Designing a minibinder against an archaeal cysteine hydrolase

The target is a cysteine hydrolase, or possibly one domain of it, from a Candidatus Methanomethylophilaceae archaeon.

Target sequence: MGSDGHMQDPLNGFSDRKVALIIIDVQNKFVDPEGPVMGSLMKRMGRINEAADAFRRTGNPVVVVLFDGDSHNPGGENPDGLVDGLRTSETDEFVHKSYMNSFRETDLEEVVKKHGCTGVVLAGLVAQYCVISTYYAAFDHGLVPYMLKGGIASNIEEKADSVERICKCVGMEDILGNVNFSGKA

Starting binder: SDVDNSTPEDRDEARAFLRRMKEIYAPEGLDDPEDRRIMFILMFGDLRADFPNMSDAQIRAIIEEIVQ

Structure prediction before any mutation:
């Protein structure tokens, strides 16, 4: 009987957890201006920026992950660059990757842990590829993963919805209720 | 220049790796053109990282073979 309350924490201690926001692959080369990924991202960009602003205002880290390795992809004039509308700051960390798993052969674990984080909140694209791959990889790196509710995009909306249903998600109310997000900046 | 220094063995290994990657990440196939574009970009990253002696042109040719 006495342990039931502890087993009813669906967010695995999020309210006390120091977390980094990880924004994955929000780059022009992944987003056809007329295509489904752009539509999906535009619906979610406001949420991603809102979360990033909250992290920055309270001194919590924001890490922007960039996919390398396509110098010949014709994604317009700046294919590797960030999609217009995503806000960044001088305090943001930048991590480059070549694999779907954002931890694989990158500094991501080191960057997150140097800030004292034991968890990560994931946003960006593509839900069924890099985002979910990074989510499940986090455990092997000693980090508790969460999806930013309404912050993961896909070329197929049904897959973004499915990822949010099977993965742990946190919304803005959860973030703002986290003890590490109390009014400092 | 984009000079290819890969061996036939390198190219066979790259093909096998990409076929497995496709099976894992796109088991329903890549009929959707935008899904093919996304997977192409992801495969390009993997091959460039894993096969540094392979030219970008050779990497593209192998990916085109696999995503069709």
């Amino acid at each position: 009987m006495g342990s039931d309350g502890h087993m009813q924490d669906p967010l695995n201690g999020f309210s006390d957890r120091k977390v980094a926001l990880i924004i994955i692959d929000v780059q022009n080369k992944f987003v056809d201006p007329e295509g489904p990924v752009m539509g999906s991202l535009m619906k979610r960009m406001g949420r991603i920026n809102e979360a990033a602003d909250a992290f920055r205002r309270t001194g919590n880290p924001v890490v922007v992950v960039l996919f390398d390795g396509d110098s010949h992809n014709p994604g317009g004039e700046n294919p590797d660059g960030l999609v217009d509308g995503l806000r960044t700051s001088e305090t943001d960390e930048f991590v480059h990757k070549s694999y779907m798993n954002s931890f694989r052969e990158t500094d991501l674990e080191e960057v997150v842990k140097k800030h004292g984080c034991t968890g990560v909140v994931l946003a960006g694209l593509v839900a069924q590829y890099c985002v979910i791959s990074t989510y499940y990889a986090a455990f092997d790196h000693g980090l508790v993963p969460y999806m930013l509710k309404g912050g993961i995009a896909s070329n197929i909306e049904e897959k973004a919805d499915s990822v949010e249903r099977i993965c742990k998600c946190v919304g803005m109310e959860d973030i703002l209720g986290n003890v590490n997000f109390s009014g400092k900046a | 220049s984009d000079v290819d220094n890969s061996t036939p063995e390198d190219r066979d290994e790259a093909r096998a790796f990409l076929r497995r990657m496709k099976e894992i990440y796109a088991p329903e196939g890549l009929d959707d053109p935008e899904d093919r574009r996304i997977m192409f970009i992801l495969m390009f990253g993997d091959l460039r990282a894993d096969f540094p002696n392979m030219s970008d042109a050779q990497i593209r040719a192998i990916i085109e073979e696999i995503v069709q």

All structures and effects on binding here are computed rather than measured, so they may be mistaken.

1. The first mutant carries E28→I, in a binder loop where the glutamate forms a salt bridge with target K159. Predicted binding is greatly reduced, and the starting design remains the incumbent. The mutant finds no reliable placement on the target. Isoleucine cannot pair with a lysine's charge, so losing the bridge is a plausible cause.

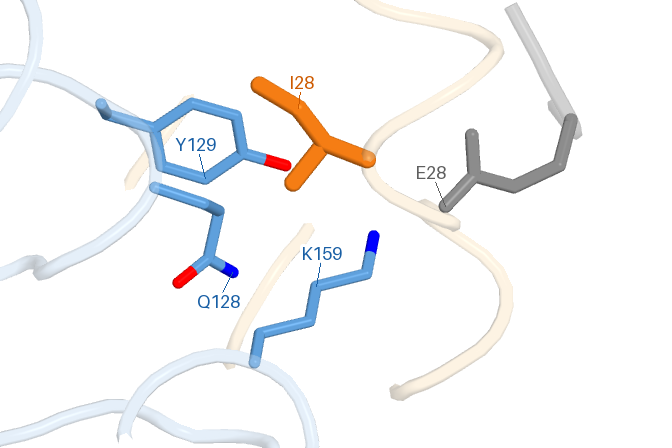
Binder E28→I, overlaid on the incumbent's pose near Q128, Y129 and K159, with the old side chain gray, the new one orange and target residues blue. Here and below, any dashes link polar atoms that lie close in one sampled model; the text goes by what most predictions agree on, which may be fewer bonds.

2. This mutant pairs L42→H with D56→Y. L42, in the binder's second helix, nestles against target F30, F67, M100 and Y129, while D56, in the third, has no lasting target contact. Predicted binding is sharply reduced, and no dependable pose emerges. A polar histidine probably suits those greasy neighbours poorly, though the two swaps cannot be judged separately.

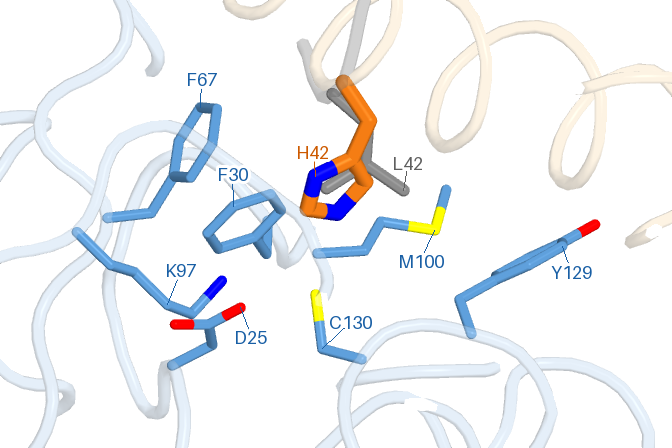
Binder L42→H among target F30, F67, M100 and Y129.

3. Y25→V alters the binder's first helix, where the tyrosine lies against target M100 and Y129. The result is reduced predicted binding. Valine still reaches both partners, but a short, branched side chain presumably covers them less fully than a broad ring.

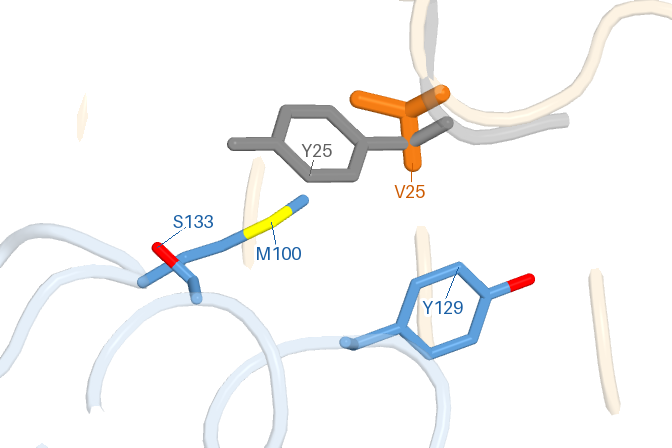
Binder Y25→V beside target M100, Y129 and S133.

4. Y25→F removes only the hydroxyl from the ring that meets target M100 and Y129. Predicted binding is strongly reduced. Phenylalanine keeps both contacts, yet farther away binder D46 loses its backbone hydrogen bond to target S98. The hydroxyl may help seat the binder, although the contacts leave it unclear why phenylalanine fares worse than valine.

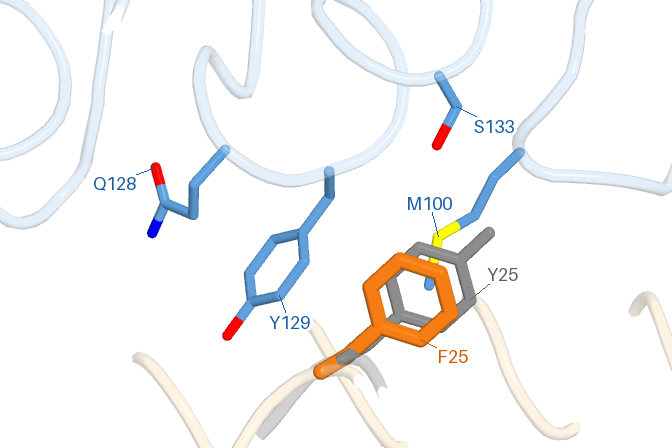
Binder Y25→F with target M100, Q128, Y129 and S133.

5. D46→A falls in the second helix, where the aspartate rests on target Y99 and makes that backbone-to-backbone hydrogen bond with S98. Predicted binding is improved, and the mutant becomes the incumbent. Both interactions survive, as neither requires a carboxylate. Alanine likely helps by sparing a charged group the cost of shedding water at the interface, and it also suits a helix.

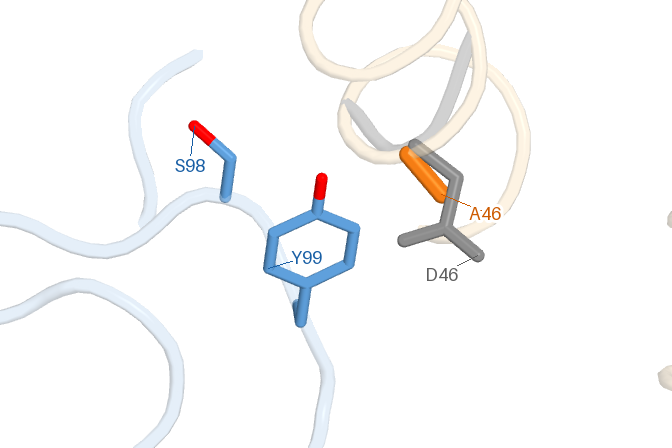
Binder D46→A next to target S98 and Y99.

6. D50→M and I59→R are added together. In the incumbent, D50 of the second helix touches and hydrogen-bonds to target Y99 and forms a salt bridge with R104; I59, in the third helix, makes no consistent target contact. The pair gives improved predicted binding, so this is the new incumbent, with A46 retained. M50 gives up both polar interactions but stays against Y99, and R59 remains off the interface. Methionine's flexible, nonpolar chain may suit the aromatic ring better, but either swap could be responsible.

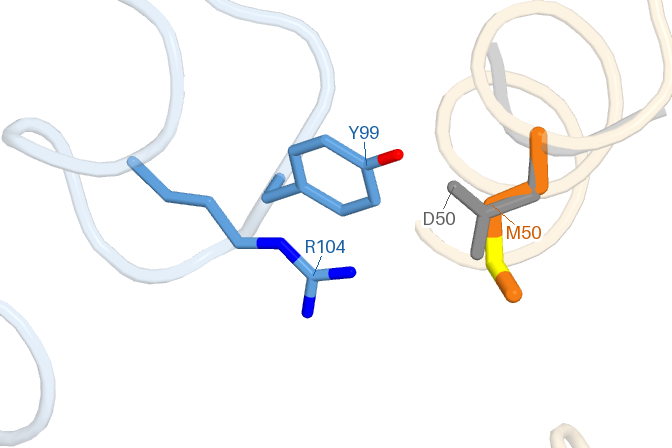
Binder D50→M near target Y99 and R104.

7. A49→V enlarges another second-helix residue that contacts target Y99. Predicted binding is reduced by a wide margin, and the binder has no well-defined position. There may be room for little more than a methyl group here, and valine's branching is also less favorable in a helix.

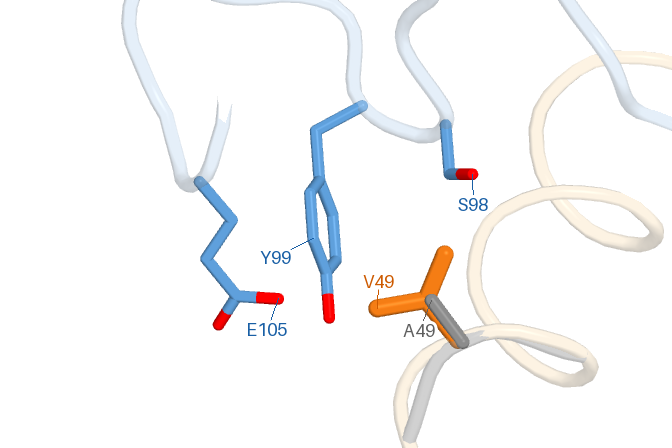
Binder A49→V, overlaid on the incumbent's pose beside target S98, Y99 and E105.

8. G45→F puts a ring in the second helix, where glycine only grazes target F67, G69 and S98. A large reduction in predicted binding follows. F45 meets target F67 and D68, but binder I41 loses target F67, binder F44 loses G69, and binder R37 loses its hydrogen bond to the backbone of F30. The ring seems to wedge the helix away: one new contact can cost several established ones.

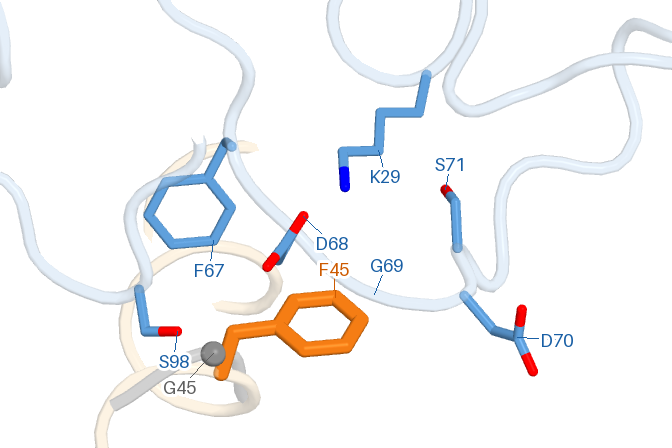
Binder G45→F near target F67, D68, G69 and S98.

9. The next swap is Y25→K. In the present incumbent, the tyrosine contacts target M100, Y129 and S133, and also hydrogen-bonds to S133. Predicted binding is reduced. Lysine keeps M100 and the hydrogen bond but loses the packing with Y129 and S133, while binder D32 gains a hydrogen bond to target N155. A polar tip apparently replaces only part of what tyrosine offers.

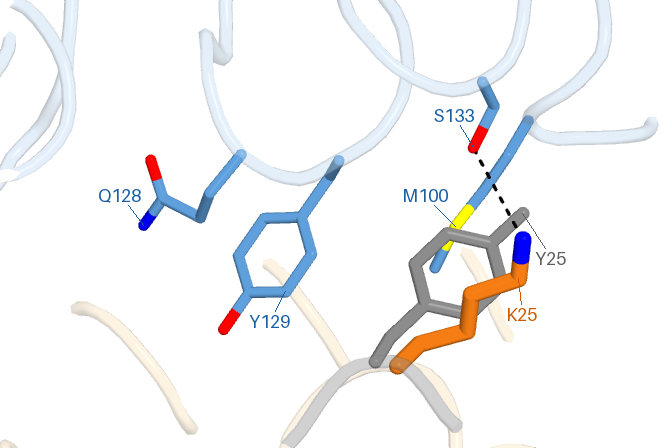
Binder Y25→K with target M100, Y129 and S133.

10. Here Y25→K is combined with L42→F. The tyrosine engages target M100, Y129 and S133, and the leucine sits among F30, F67, M100 and Y129. This time predicted binding is greatly reduced. K25 touches M100 and Y129 and hydrogen-bonds to S133; F42 keeps all of leucine's partners and adds C130; binder R60 reaches target H72. Since the lysine alone costs less, phenylalanine probably adds a penalty, perhaps because a rigid ring crowds the pocket.

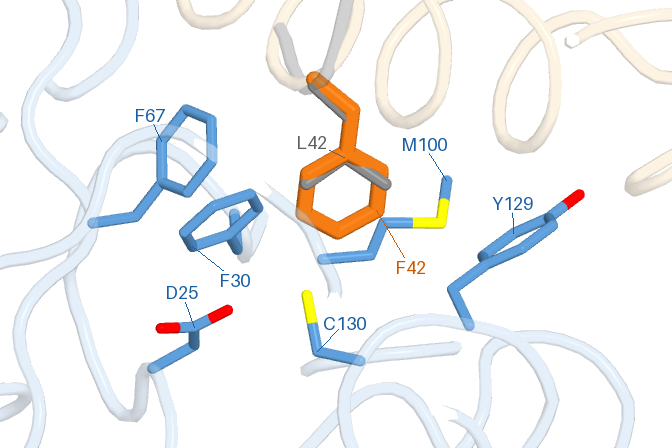
Binder L42→F among target F30, F67, M100, Y129 and C130.

11. This mutant has I38→Y and R60→L. I38, in the second helix, lies against target V126, Y129 and N155, whereas R60, in the third, has no stable target contact in the incumbent. Predicted binding is heavily reduced. Y38 touches target F30, L125, V126, Y129 and C130, and hydrogen-bonds to target D25 and the backbones of L125 and V126. L60 meets target H72. However, binder L42 loses target F30 and Y129, and binder R37 loses its bond to F30. The bulky tyrosine may be displacing its neighbours, though the other swap could contribute.

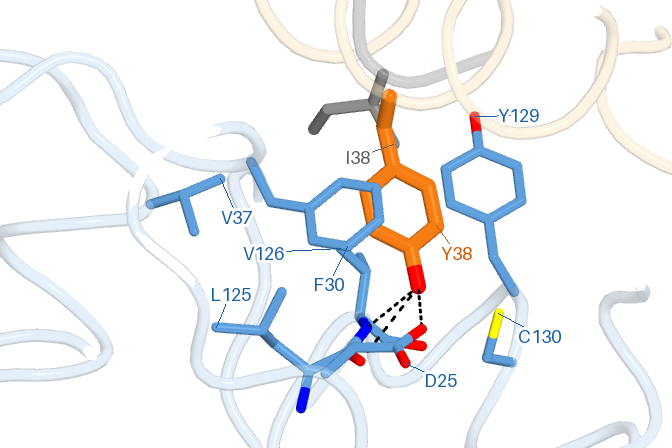
Binder I38→Y with target D25, F30, L125, V126, Y129 and C130.

12. M39→Y comes with E64→Q. M39, in the second helix, contacts target M100 and Y129; E64, in the third, has no regular partner on the target. For this pair, predicted binding is much reduced. Neither new residue holds a target contact, and binder M21 also loses target M100. The likelier culprit is Y39, whose stiff ring may not fit where methionine can bend, but it is not tested alone.

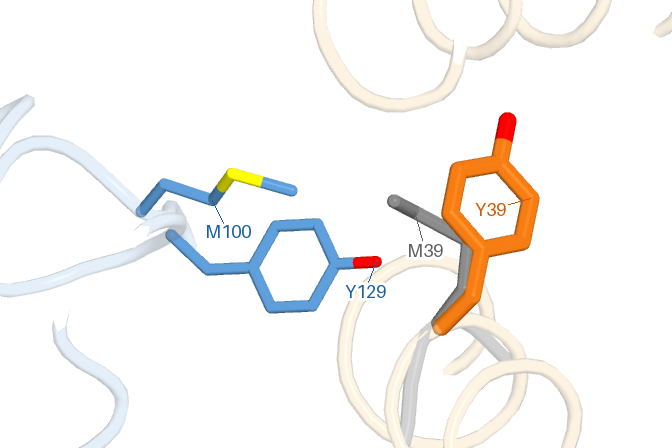
Binder M39→Y beside target M100 and Y129.

13. Y25→I and F44→Y are made at once. Y25 meets target M100, Y129 and S133, and F44, in the second helix, lies over the target's loop residues G69 and D70. Predicted binding is severely reduced, with no trustworthy pose. Isoleucine lacks both the ring and the hydroxyl, which fits the earlier losses at position 25, but the part played by Y44 is unknown.

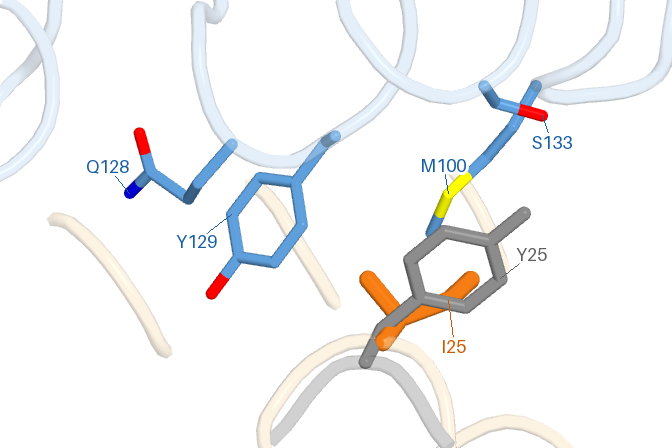
Binder Y25→I, overlaid on the incumbent's pose near target M100, Y129 and S133.

14. R48→V replaces a second-helix arginine that hydrogen-bonds to the backbone of target D68. The swap leaves predicted binding greatly reduced and the binder's placement uncertain. Valine has neither the reach nor a side-chain donor for that bond, and it may also weaken the helix.

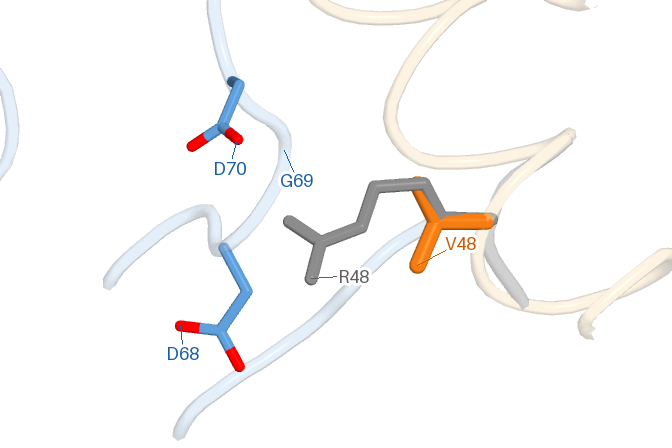
Binder R48→V, overlaid on the incumbent's pose by target D68, G69 and D70.

15. E34→P changes a second-helix glutamate that touches target P36 and V37 and sits close to the like charge of target D32. Predicted binding is reduced. Proline keeps only P36. Binder R37 gains a salt bridge with target D32 but loses its bond to F30, and binder M21 and Y25 lose their packing with target M100 and S133, respectively. Any relief of charge repulsion seems outweighed by a shift in how the binder sits.

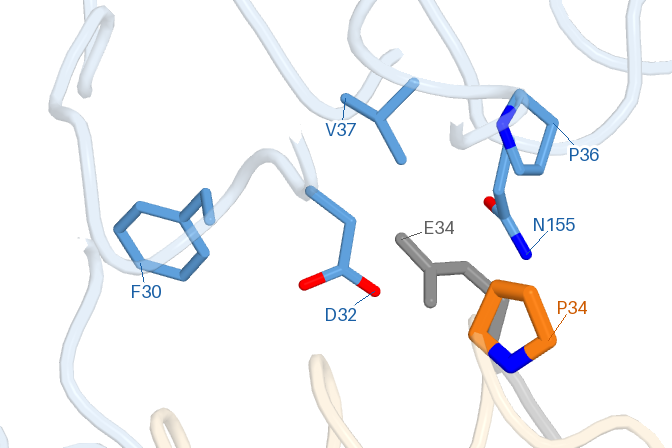
Binder E34→P near target D32, P36 and V37.

16. L42→M is paired with E64→A. The leucine occupies the pocket of target F30, F67, M100 and Y129, and the glutamate makes no persistent target contact. Predicted binding is essentially unchanged, so the incumbent stays. M42 trades Y129 for C130, A64 remains off the interface, and binder D32 gains a hydrogen bond to target N155. Being nonpolar and pliable, methionine can probably adapt to this pocket more easily than histidine or phenylalanine.

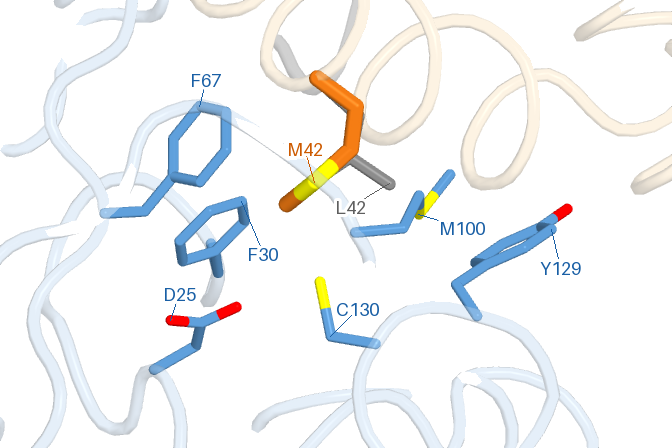
Binder L42→M among target F30, F67, M100, Y129 and C130.

The best design overall is mutant 6, which carries D46→A, D50→M and I59→R. Its modelled interface is confidently placed, and its predicted binding is greatly improved over the start.

Final binder: SDVDNSTPEDRDEARAFLRRMKEIYAPEGLDDPEDRRIMFILMFGALRAMFPNMSDAQRRAIIEEIVQ

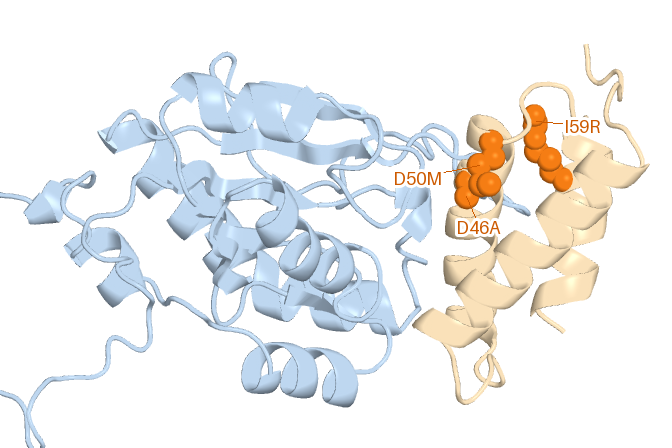
The final complex, with the target pale blue, the binder pale orange and the side chains that differ from the start shown as orange spheres.

The predictions favor a binder whose second helix lays nonpolar side chains across target F30, F67, V126, M100 and Y129. Binder I38, M39, I41 and L42 form this core, with M21 and Y25 joining from the first helix. Position 42 appears to want leucine or methionine. At position 25, tyrosine outperforms every replacement tried, probably because it offers both a ring for M100 and Y129 and a hydroxyl for S133.

Near target S98 and Y99, the predictions favor uncharged binder residues: alanine at 46 and 49 and, less certainly, methionine at 50. Binder G45 is best left small. Around the edges, they favor keeping binder E28, which pairs with target K159 in the starting design, R48 for the backbone of target D68, and E34 against target P36 and V37. Binder D35 and R37 supply further hydrogen bonds but are never swapped.

The changes to avoid are rings at binder positions 38, 39, 42 and 45, valine at 48 or 49, and proline at 34, although the evidence at 38, 39 and 42 comes from double swaps. On this target, the predictions favor side chains that fit without disturbing their neighbours over larger ones that simply touch more.